The target is a DUF5069 domain-containing protein from Akkermansia, and the sequence used here may be a single domain of it. Its site is a mostly helical surface where a leucine patch sits among polar and charged side chains.

Target sequence: MMEEDWNDTFYDLFREAVGRYHEGHRNVDGFFTDQEIIFLSSIGCRTRELFDFVETYARTGEPSPTTVLLMAAARRDFFLTVQHGQFYQGKPVIGYDLPGFGDELCGLPYLPRLIAKARAKLVGSMGDDIIYCCENDRRFFRDHGNIHPADFLRVVWAAGDSDPKVYDYVRQRTLSVSSAVPDNEQT

The starting design, a 67-residue minibinder: MIELNADEQAYLTEKAKTGNLKGNARIIISLYKASAKTPEEKKRNKKLIKAVKKAAKKLEKEAKRGK

Backbone model:
């Protein structure tokens, strides 16, 4: 099997799109060419999704192009294998309908909201007002064992509708990093 | 050419060492191939690619057993 052309194309498009944003092209409408839209559709990526990461990266330096690529790989795999190349046609998941910032799973705040966003990313059902891997999501990942956002997508996918399996993963990640260096101010 | 920062390098190294690929084996191999600039990096990345391929093969066998 030859090397995967979609990931090189996606990475090059992301870098080119960041350049476009820096040149002053700041409106998602008309941002991508028709050929780019056809490519993004072929991998299950909506133009708004890529534009939002381009904008965030251009403004803050995060998430990196490699992280965006790895998340896109998880979404593409779900799109092609579970959805058979058909975009989600239902009602978008909007921020108002997500679990609250303080809602808990197994005593862990934020995790229900994060799981819901991860599921919406995998399914391609995110409304325009939410972004998986936002600043708060990245803070959660850093605080809980430096979880990679694309790995979290894969864990949520494998867990199906079993939120406790996702909690178990987060707990194990947190414990393995914490056991290496105690975060104790005074000993 | 894909440029990897230190955190991304650490992530890929962890995947090669632990074999916890989460279905990312092909992309991880592609990133290793695309990111090596020096002969020393190419040699290191070849070793890591071998580890990832071995881990992917092991996970494939386990998935067949657990079907």
């Amino acid at each position: 099997m030859m090397e995967e052309d979609w990931n090189d194309t996606f990475y090059d498009l992301f870098r080119e799109a960041v350049g476009r944003y820096h040149e002053g092209h700041r409106n998602v409408d008309g941002f991508f060419t028709d050929q780019e839209i056809i490519f993004l559709s072929s991998i299950g990526c909506r133009t708004r999704e890529l534009f939002d990461f381009v904008e965030t990266y251009a403004r803050t330096g995060e998430p990196s192009p490699t992280t965006v690529l790895l998340m896109a790989a998880a979404r593409r795999d779900f799109f092609l294998t579970v959805q058979h190349g058909q975009f989600y046609q239902g009602k978008p998941v909007i921020g108002y309908d997500l679990p609250g910032f303080g809602d808990e799973l197994c005593g862990l705040p934020y995790l229900p909201r994060l799981i819901a966003k991860a599921r919406a990313k995998l399914v391609g059902s995110m409304g325009d007002d939410i972004i998986y891997c936002c600043e708060n999501d990245r803070r959660f990942f850093r605080d809980h064992g430096n979880i990679h956002p694309a790995d979290f997508l894969r864990v949520v996918w494998a867990a199906g509708d079993s939120d406790p399996k996702v909690y178990d993963y987060v707990r194990q990640r947190t414990l393995s990093v914490s056991s290496a260096v105690p975060d104790n101010e005074q000993t | 050419m894909i440029e990897l920062n230190a955190d991304e390098q650490a992530y890929l190294t962890e995947k090669a060492k632990t074999g916890n690929l989460k279905g990312n084996a092909r992309i991880i191999i592609s990133l290793y191939k695309a990111s090596a600039k020096t002969p020393e990096e190419k040699k290191r990345n070849k070793k890591l690619i071998k580890a990832v391929k071995k881990a992917a093969k092991k996970l494939e066998k386990e998935a067949k057993r657990g079907k």

Every structure and binding outcome here comes from a computational prediction, not a measurement. Each variant makes one or more swaps in the incumbent, the best binder design so far.

## Variant 1: Ile27Phe and Leu31Ala

Both swaps are in the binder's second helix, where Ile27 rests against target Trp6, Asn7 and Leu70, and Leu31 against target Thr66 and Leu70. The short version of the prediction: likely worse binding.

No reliable bound arrangement emerges. Phenylalanine may crowd the patch, or alanine may leave it underfilled.

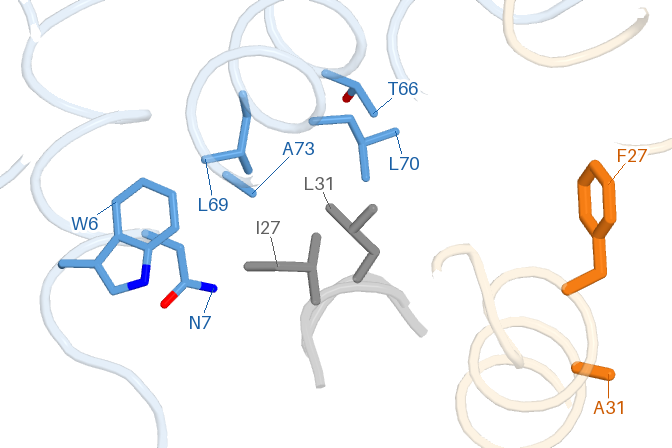
Ile27Phe and Leu31Ala overlaid on the incumbent's pose, with old side chains gray, new ones orange, and target residues including Trp6, Thr66 and Leu70 blue. Throughout, dashed lines are the polar contacts of just the one model drawn; some don't hold up in repeat predictions, and the text doesn't count them.

## Variant 2: Met1Tyr, Ile2Met and Tyr11Phe

Binder Met1 grazes target Tyr11, and Ile2 leans on it. The binder's own Tyr11, in the first helix, lies against target Leu70, His148 and Asp151, hydrogen-bonding to the last. The trio is predicted to reduce affinity relative to the incumbent.

The variant's placement is uncertain. Phenylalanine lacks tyrosine's hydrogen-bonding hydroxyl, a plausible cost, though the other swaps may contribute.

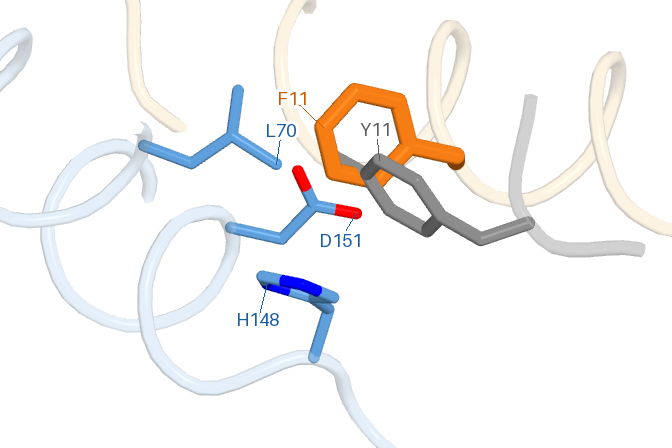
Tyr11Phe overlaid on the incumbent's pose beside target Leu70, His148 and Asp151.

## Variant 3: Glu14Arg and Ser30Gln

First-helix Glu14 forms a salt bridge with target Arg173, and second-helix Ser30 hydrogen-bonds to target Asn7. Carrying these swaps, the design is expected to be a weaker binder than the incumbent.

Its contacts cannot be assigned reliably. The new arginine could repel target Arg173, and glutamine may be too long for serine's spot.

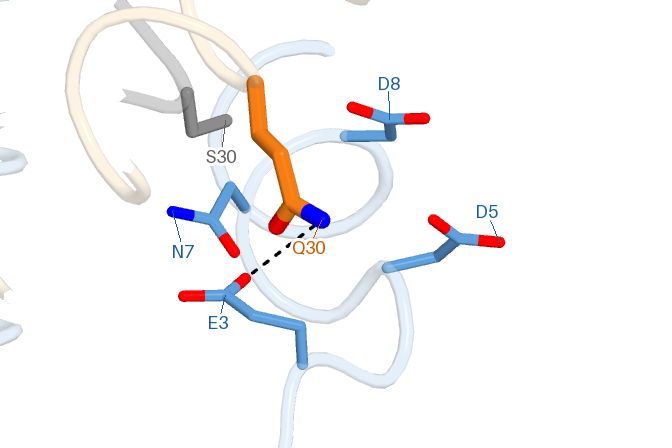
Ser30Gln with target Glu3, Asp5, Asn7 and Asp8.

## Variant 4: Glu8Gln, Lys15Asn and Leu31Gln

In the first helix, Glu8 hydrogen-bonds to target Ser64 and touches Thr66, while Lys15 pairs with target Asp151. Binder Leu31 covers target Thr66 and Leu70. With these swaps, the binder is predicted to bind less avidly.

No convincing complex forms. Removing two charges and making a hydrophobic contact polar could each hurt.

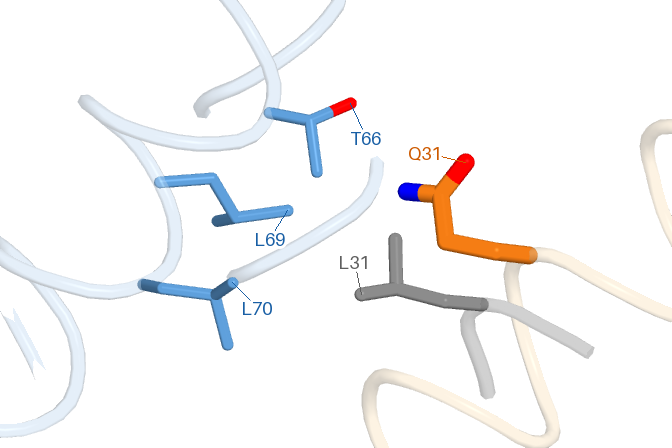
Leu31Gln overlaid on the incumbent's pose near target Thr66, Leu69 and Leu70.

## Variant 5: Gly23Asp

Gly23, in the loop between the binder's first two helices, only brushes target Asp77 and Arg154. In short, predicted binding is worse.

This swap alone leaves the binder without a dependable placement. The loop may need glycine's flexibility, or nearby target aspartates may repel the added charge.

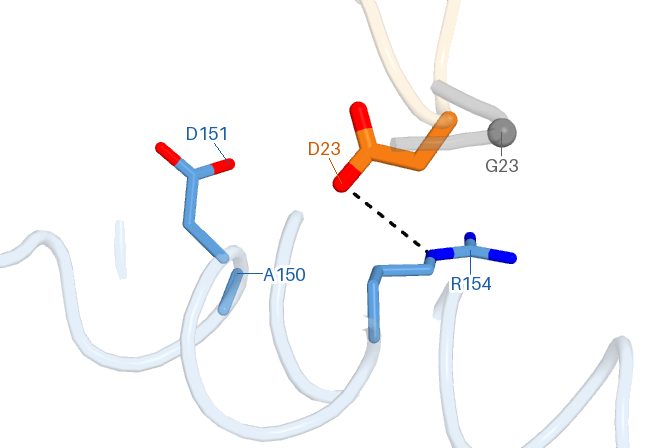
Gly23Asp with target Ala150, Asp151 and Arg154.

## Variant 6: Leu4Met, Tyr11Trp and Glu14Gln

Leu4, in the binder's opening loop, touches target Thr66. Binder Tyr11 meets target Leu70, His148 and Asp151, and Glu14 pairs with target Arg173. Together, the swaps are predicted to lower affinity.

How this variant would sit is unresolved. Tryptophan's bulk and the loss of glutamate's charge are both suspects.

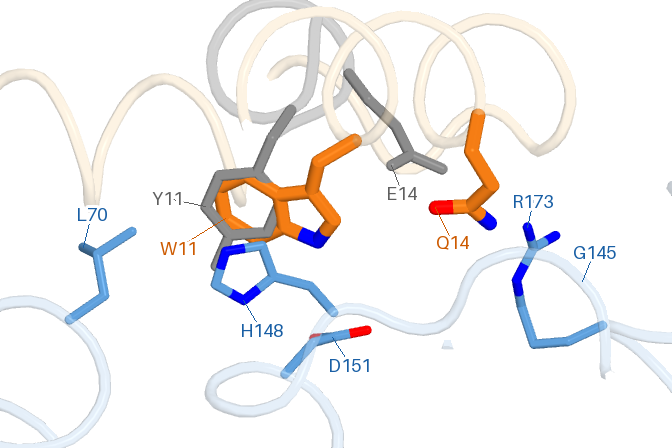
Tyr11Trp and Glu14Gln with target Leu70, His148, Asp151 and Arg173.

## Variant 7: Lys15Ile, Asn24Gly and Lys33Arg

Binder Lys15 makes a salt bridge to target Asp151, and loop residue Asn24 hydrogen-bonds to target Arg154. Second-helix Lys33 has no lasting contact. This is modelled as a weaker binder, so the starting design remains the incumbent.

There is no trustworthy pose to inspect, but neither isoleucine nor glycine offers a polar side chain, which may explain the loss.

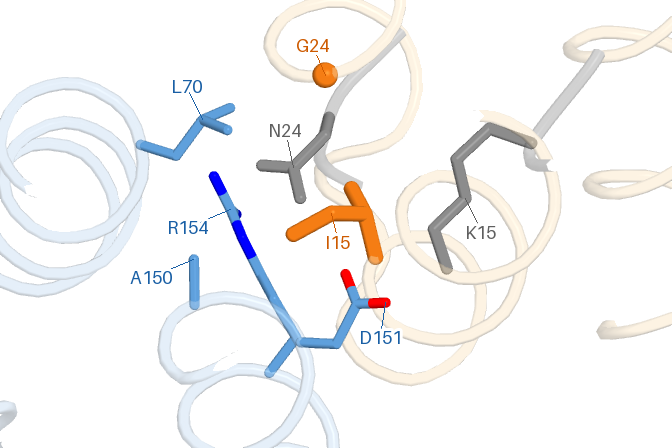
Lys15Ile and Asn24Gly overlaid on the incumbent's pose near target Leu70, Asp151 and Arg154.

## Variant 8: Ser30Asn and Leu59Gln

Binder Ser30 hydrogen-bonds to target Asn7, while third-helix Leu59 has no regular partner on the target. With this pair, the binder is expected to bind more avidly, and it becomes the incumbent.

Asn30 touches and hydrogen-bonds to target Glu4, and the binder shifts. Its Asn24 and Ile28 reach target Leu70 as its Tyr11 leaves that residue, its Glu8 gains a hydrogen bond to target Thr66, and its loop loses hydrogen bonds to target Arg154. Asparagine's slightly longer polar reach is the likelier cause, though neither swap is tested alone.

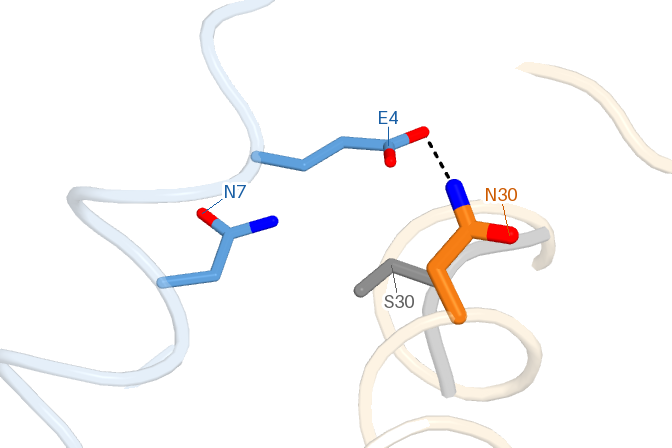
Ser30Asn with target Glu4 and Asn7.

## Variant 9: Glu8Asp, Lys15Gln and Lys42Arg

Binder Glu8 now hydrogen-bonds to target Ser64 and Thr66, and Lys15 still pairs with target Asp151. Third-helix Lys42 makes no persistent contact. The short version: better predicted binding, and all three swaps carry forward.

Binder Asp8 keeps the bond to target Ser64, and Gln15 hydrogen-bonds to target Asp151. The pose moves again, bringing the backbone of binder Met1 to target Arg15, Leu4 to target Thr66, and Tyr11 back to target Leu70. Other contacts lapse, including binder Ile28 on target Leu70. The shorter acid may seat the first helix better, and a charge at position 15 appears dispensable.

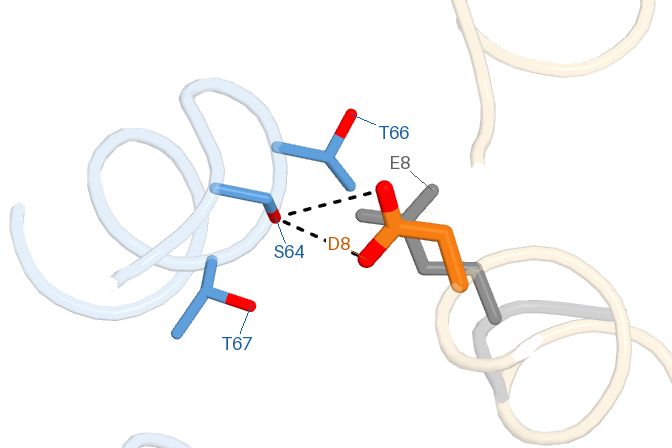
Glu8Asp with target Ser64, Thr66 and Thr67.

## Variant 10: Asp8Gln, Asn24Glu and Arg26Asn

In the incumbent, Asp8 hydrogen-bonds to target Ser64 and Asn24 to target Arg154, while second-helix Arg26 lacks a consistent partner. These swaps are predicted to reduce affinity sharply.

The binder finds no clear placement. Glutamine at position 8 has now featured in two losses, hinting that an acid suits target Ser64 better. Binder Glu24 might also repel target Asp151.

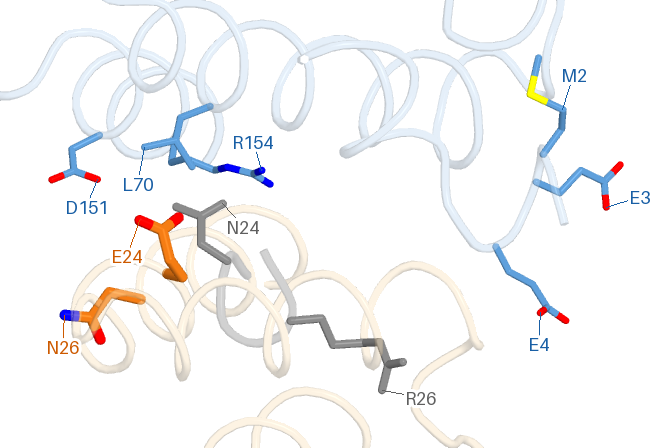
Asn24Glu and Arg26Asn with target residues including Glu4, Asp151 and Arg154.

## Variant 11: Lys33Glu, Ala34Gly and Lys47Glu

Lys33 and Ala34 sit in the second helix and Lys47 in the third, none in steady contact with the target. Carrying these swaps, the design is expected to be a far weaker binder.

The new residues make no lasting contact either, yet the binder shifts and trades away the Met1, Leu4 and Tyr11 contacts gained in variant 9 for others. The effect looks indirect: glycine may loosen the helix, or the charge reversals may disfavor a site bearing several acids.

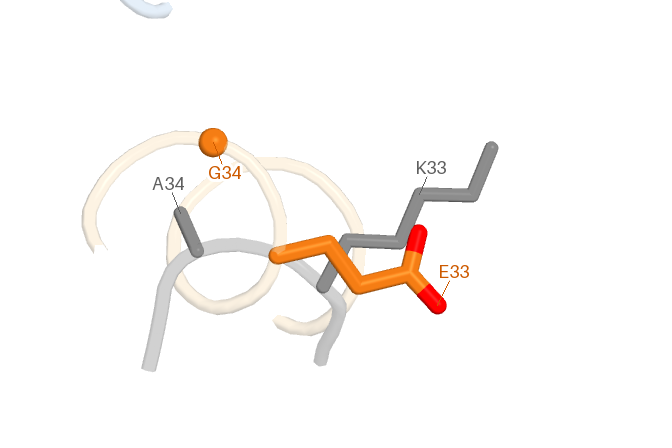
Lys33Glu and Ala34Gly, with no target residue close enough to draw.

## Variant 12: Tyr32Leu

Tyr32, in the second helix, has no sustained contact with the target. With leucine there, the binder is predicted to bind much more avidly, and this variant takes over as incumbent.

Leu32 also stays off the interface, but neighboring Leu31 gains contact with target Leu69. Leucine may help the binder's helices settle together, although the contacts alone hardly explain so large a gain.

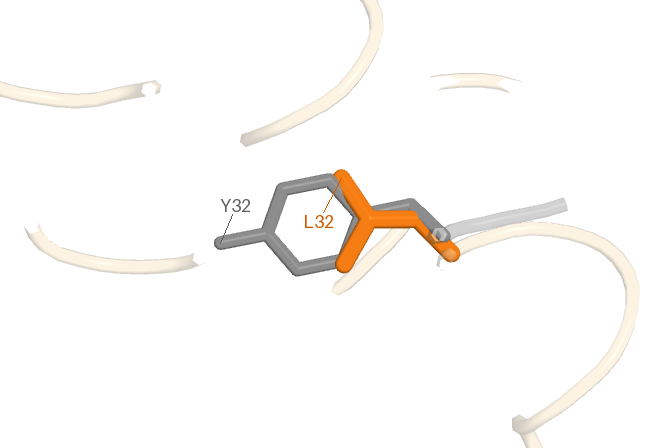
Tyr32Leu, with no target residue near enough to show.

## Variant 13: Lys22Leu, Asn24Ser and Lys47Glu

Loop residue Lys22 lies along target Asp151 and Arg154, with a salt bridge to the former and a backbone hydrogen bond to the latter. Binder Asn24 also bonds to target Arg154, while Lys47 has no steady partner. The set is predicted to roughly preserve affinity, and the incumbent stays.

Leu22 keeps the packing without the polar bonds, and Ser24 only grazes target Arg154. Contacts reshuffle elsewhere, with binder Leu31 gaining target Thr66 and Leu70, which may compensate. Lys47Glu is tolerated here, making it a less likely culprit in variant 11.

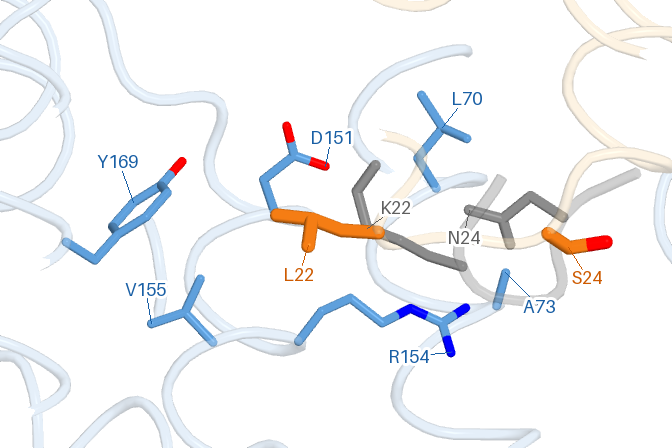
Lys22Leu and Asn24Ser with target residues including Asp151, Arg154 and Val155.

## Variant 14: Lys22Pro and Asn30Arg

Binder Lys22 holds target Asp151 and Arg154, and in this incumbent Asn30 hydrogen-bonds to target Asn7. The prediction in brief: likely much worse binding.

Pro22 scarcely reaches target Arg154. Arg30 touches target Asn7, bonds to the backbone of target Glu4 and pairs with target Asp8. Meanwhile, binder Arg26 loses a salt bridge to target Asp5, and Leu31 leaves target Leu69. Proline may cost the loop its packing, and arginine's bulk may displace neighboring contacts.

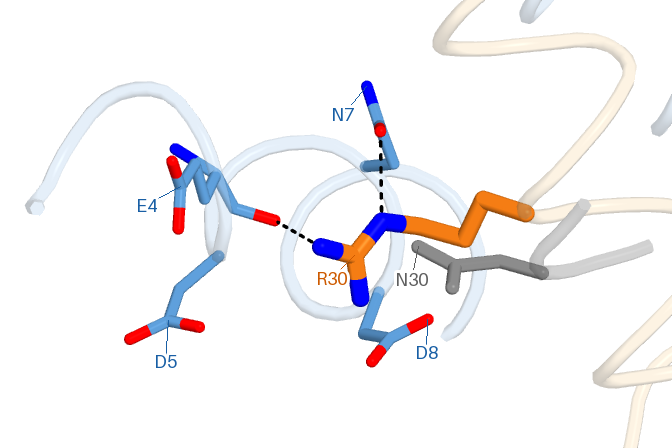
Asn30Arg with target Glu4, Asp5, Asn7 and Asp8.

## Variant 15: Asn30Phe

This swap replaces only Asn30, the hydrogen-bond partner of target Asn7. It is predicted to reduce affinity, so asparagine stays.

Phe30 presses against target Asn7, Asp8 and Leu69, but the hydrogen bond goes, as do the salt bridges from binder Lys22 and Arg26. Extra packing apparently cannot replace a compact polar fit.

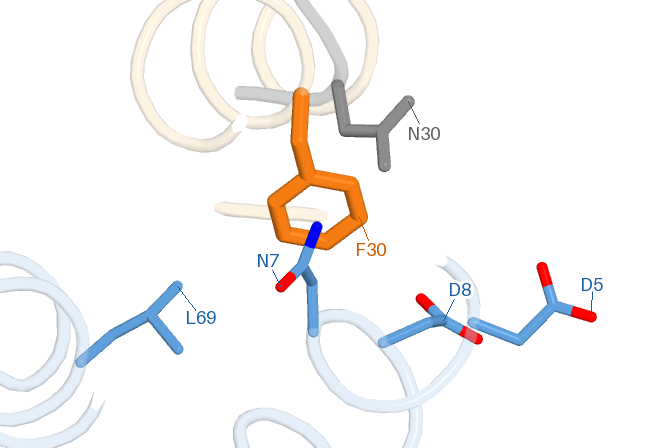
Asn30Phe with target Asp5, Asn7, Asp8 and Leu69.

## What the predictions favor

The best design is variant 12, which carries Glu8Asp, Lys15Gln, Ser30Asn, Tyr32Leu, Lys42Arg and Leu59Gln. It is predicted to bind far better than the start, with a confidently modelled interface.

Final sequence: MIELNADDQAYLTEQAKTGNLKGNARIIINLLKASAKTPEERKRNKKLIKAVKKAAKKQEKEAKRGK

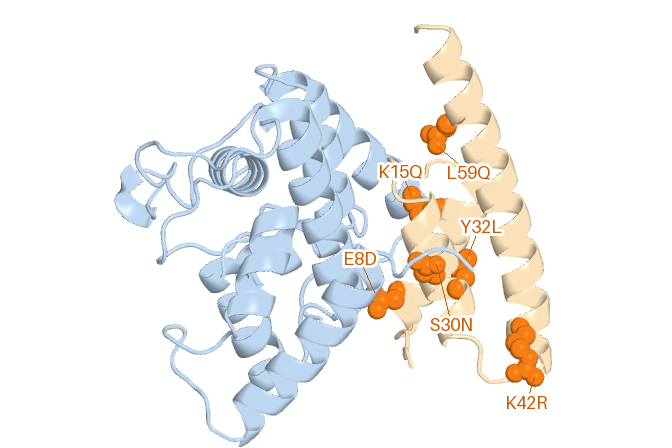
The final complex, with the target pale blue, the binder pale orange, and side chains that differ from the start as orange spheres.

The predictions favor aliphatic side chains at binder positions 2, 4, 27 and 31, covering target Tyr11, Thr66, Trp6 and Leu69. A tyrosine at binder position 11 both rests on target Leu70 and hydrogen-bonds to Asp151.

Around these, they favor a short acid at position 8 for target Ser64 and a compact polar residue at 30 for target Asn7, with binder Arg26 pairing with target Asp5. Position 22 seems to need a side chain that can lie along target Asp151 and Arg154, charged or not, while small polar residues suit 24 and glutamine serves at 15. Just off the interface, leucine is strongly preferred to tyrosine at 32.

The clearest things to avoid are aspartate at 23 and phenylalanine at 30, each predicted to weaken binding on its own. Combined swaps also argue, less firmly, against losing the acids at 8 and 14, replacing binder Tyr11, or introducing proline at 22, glutamate at 33 or glycine at 34.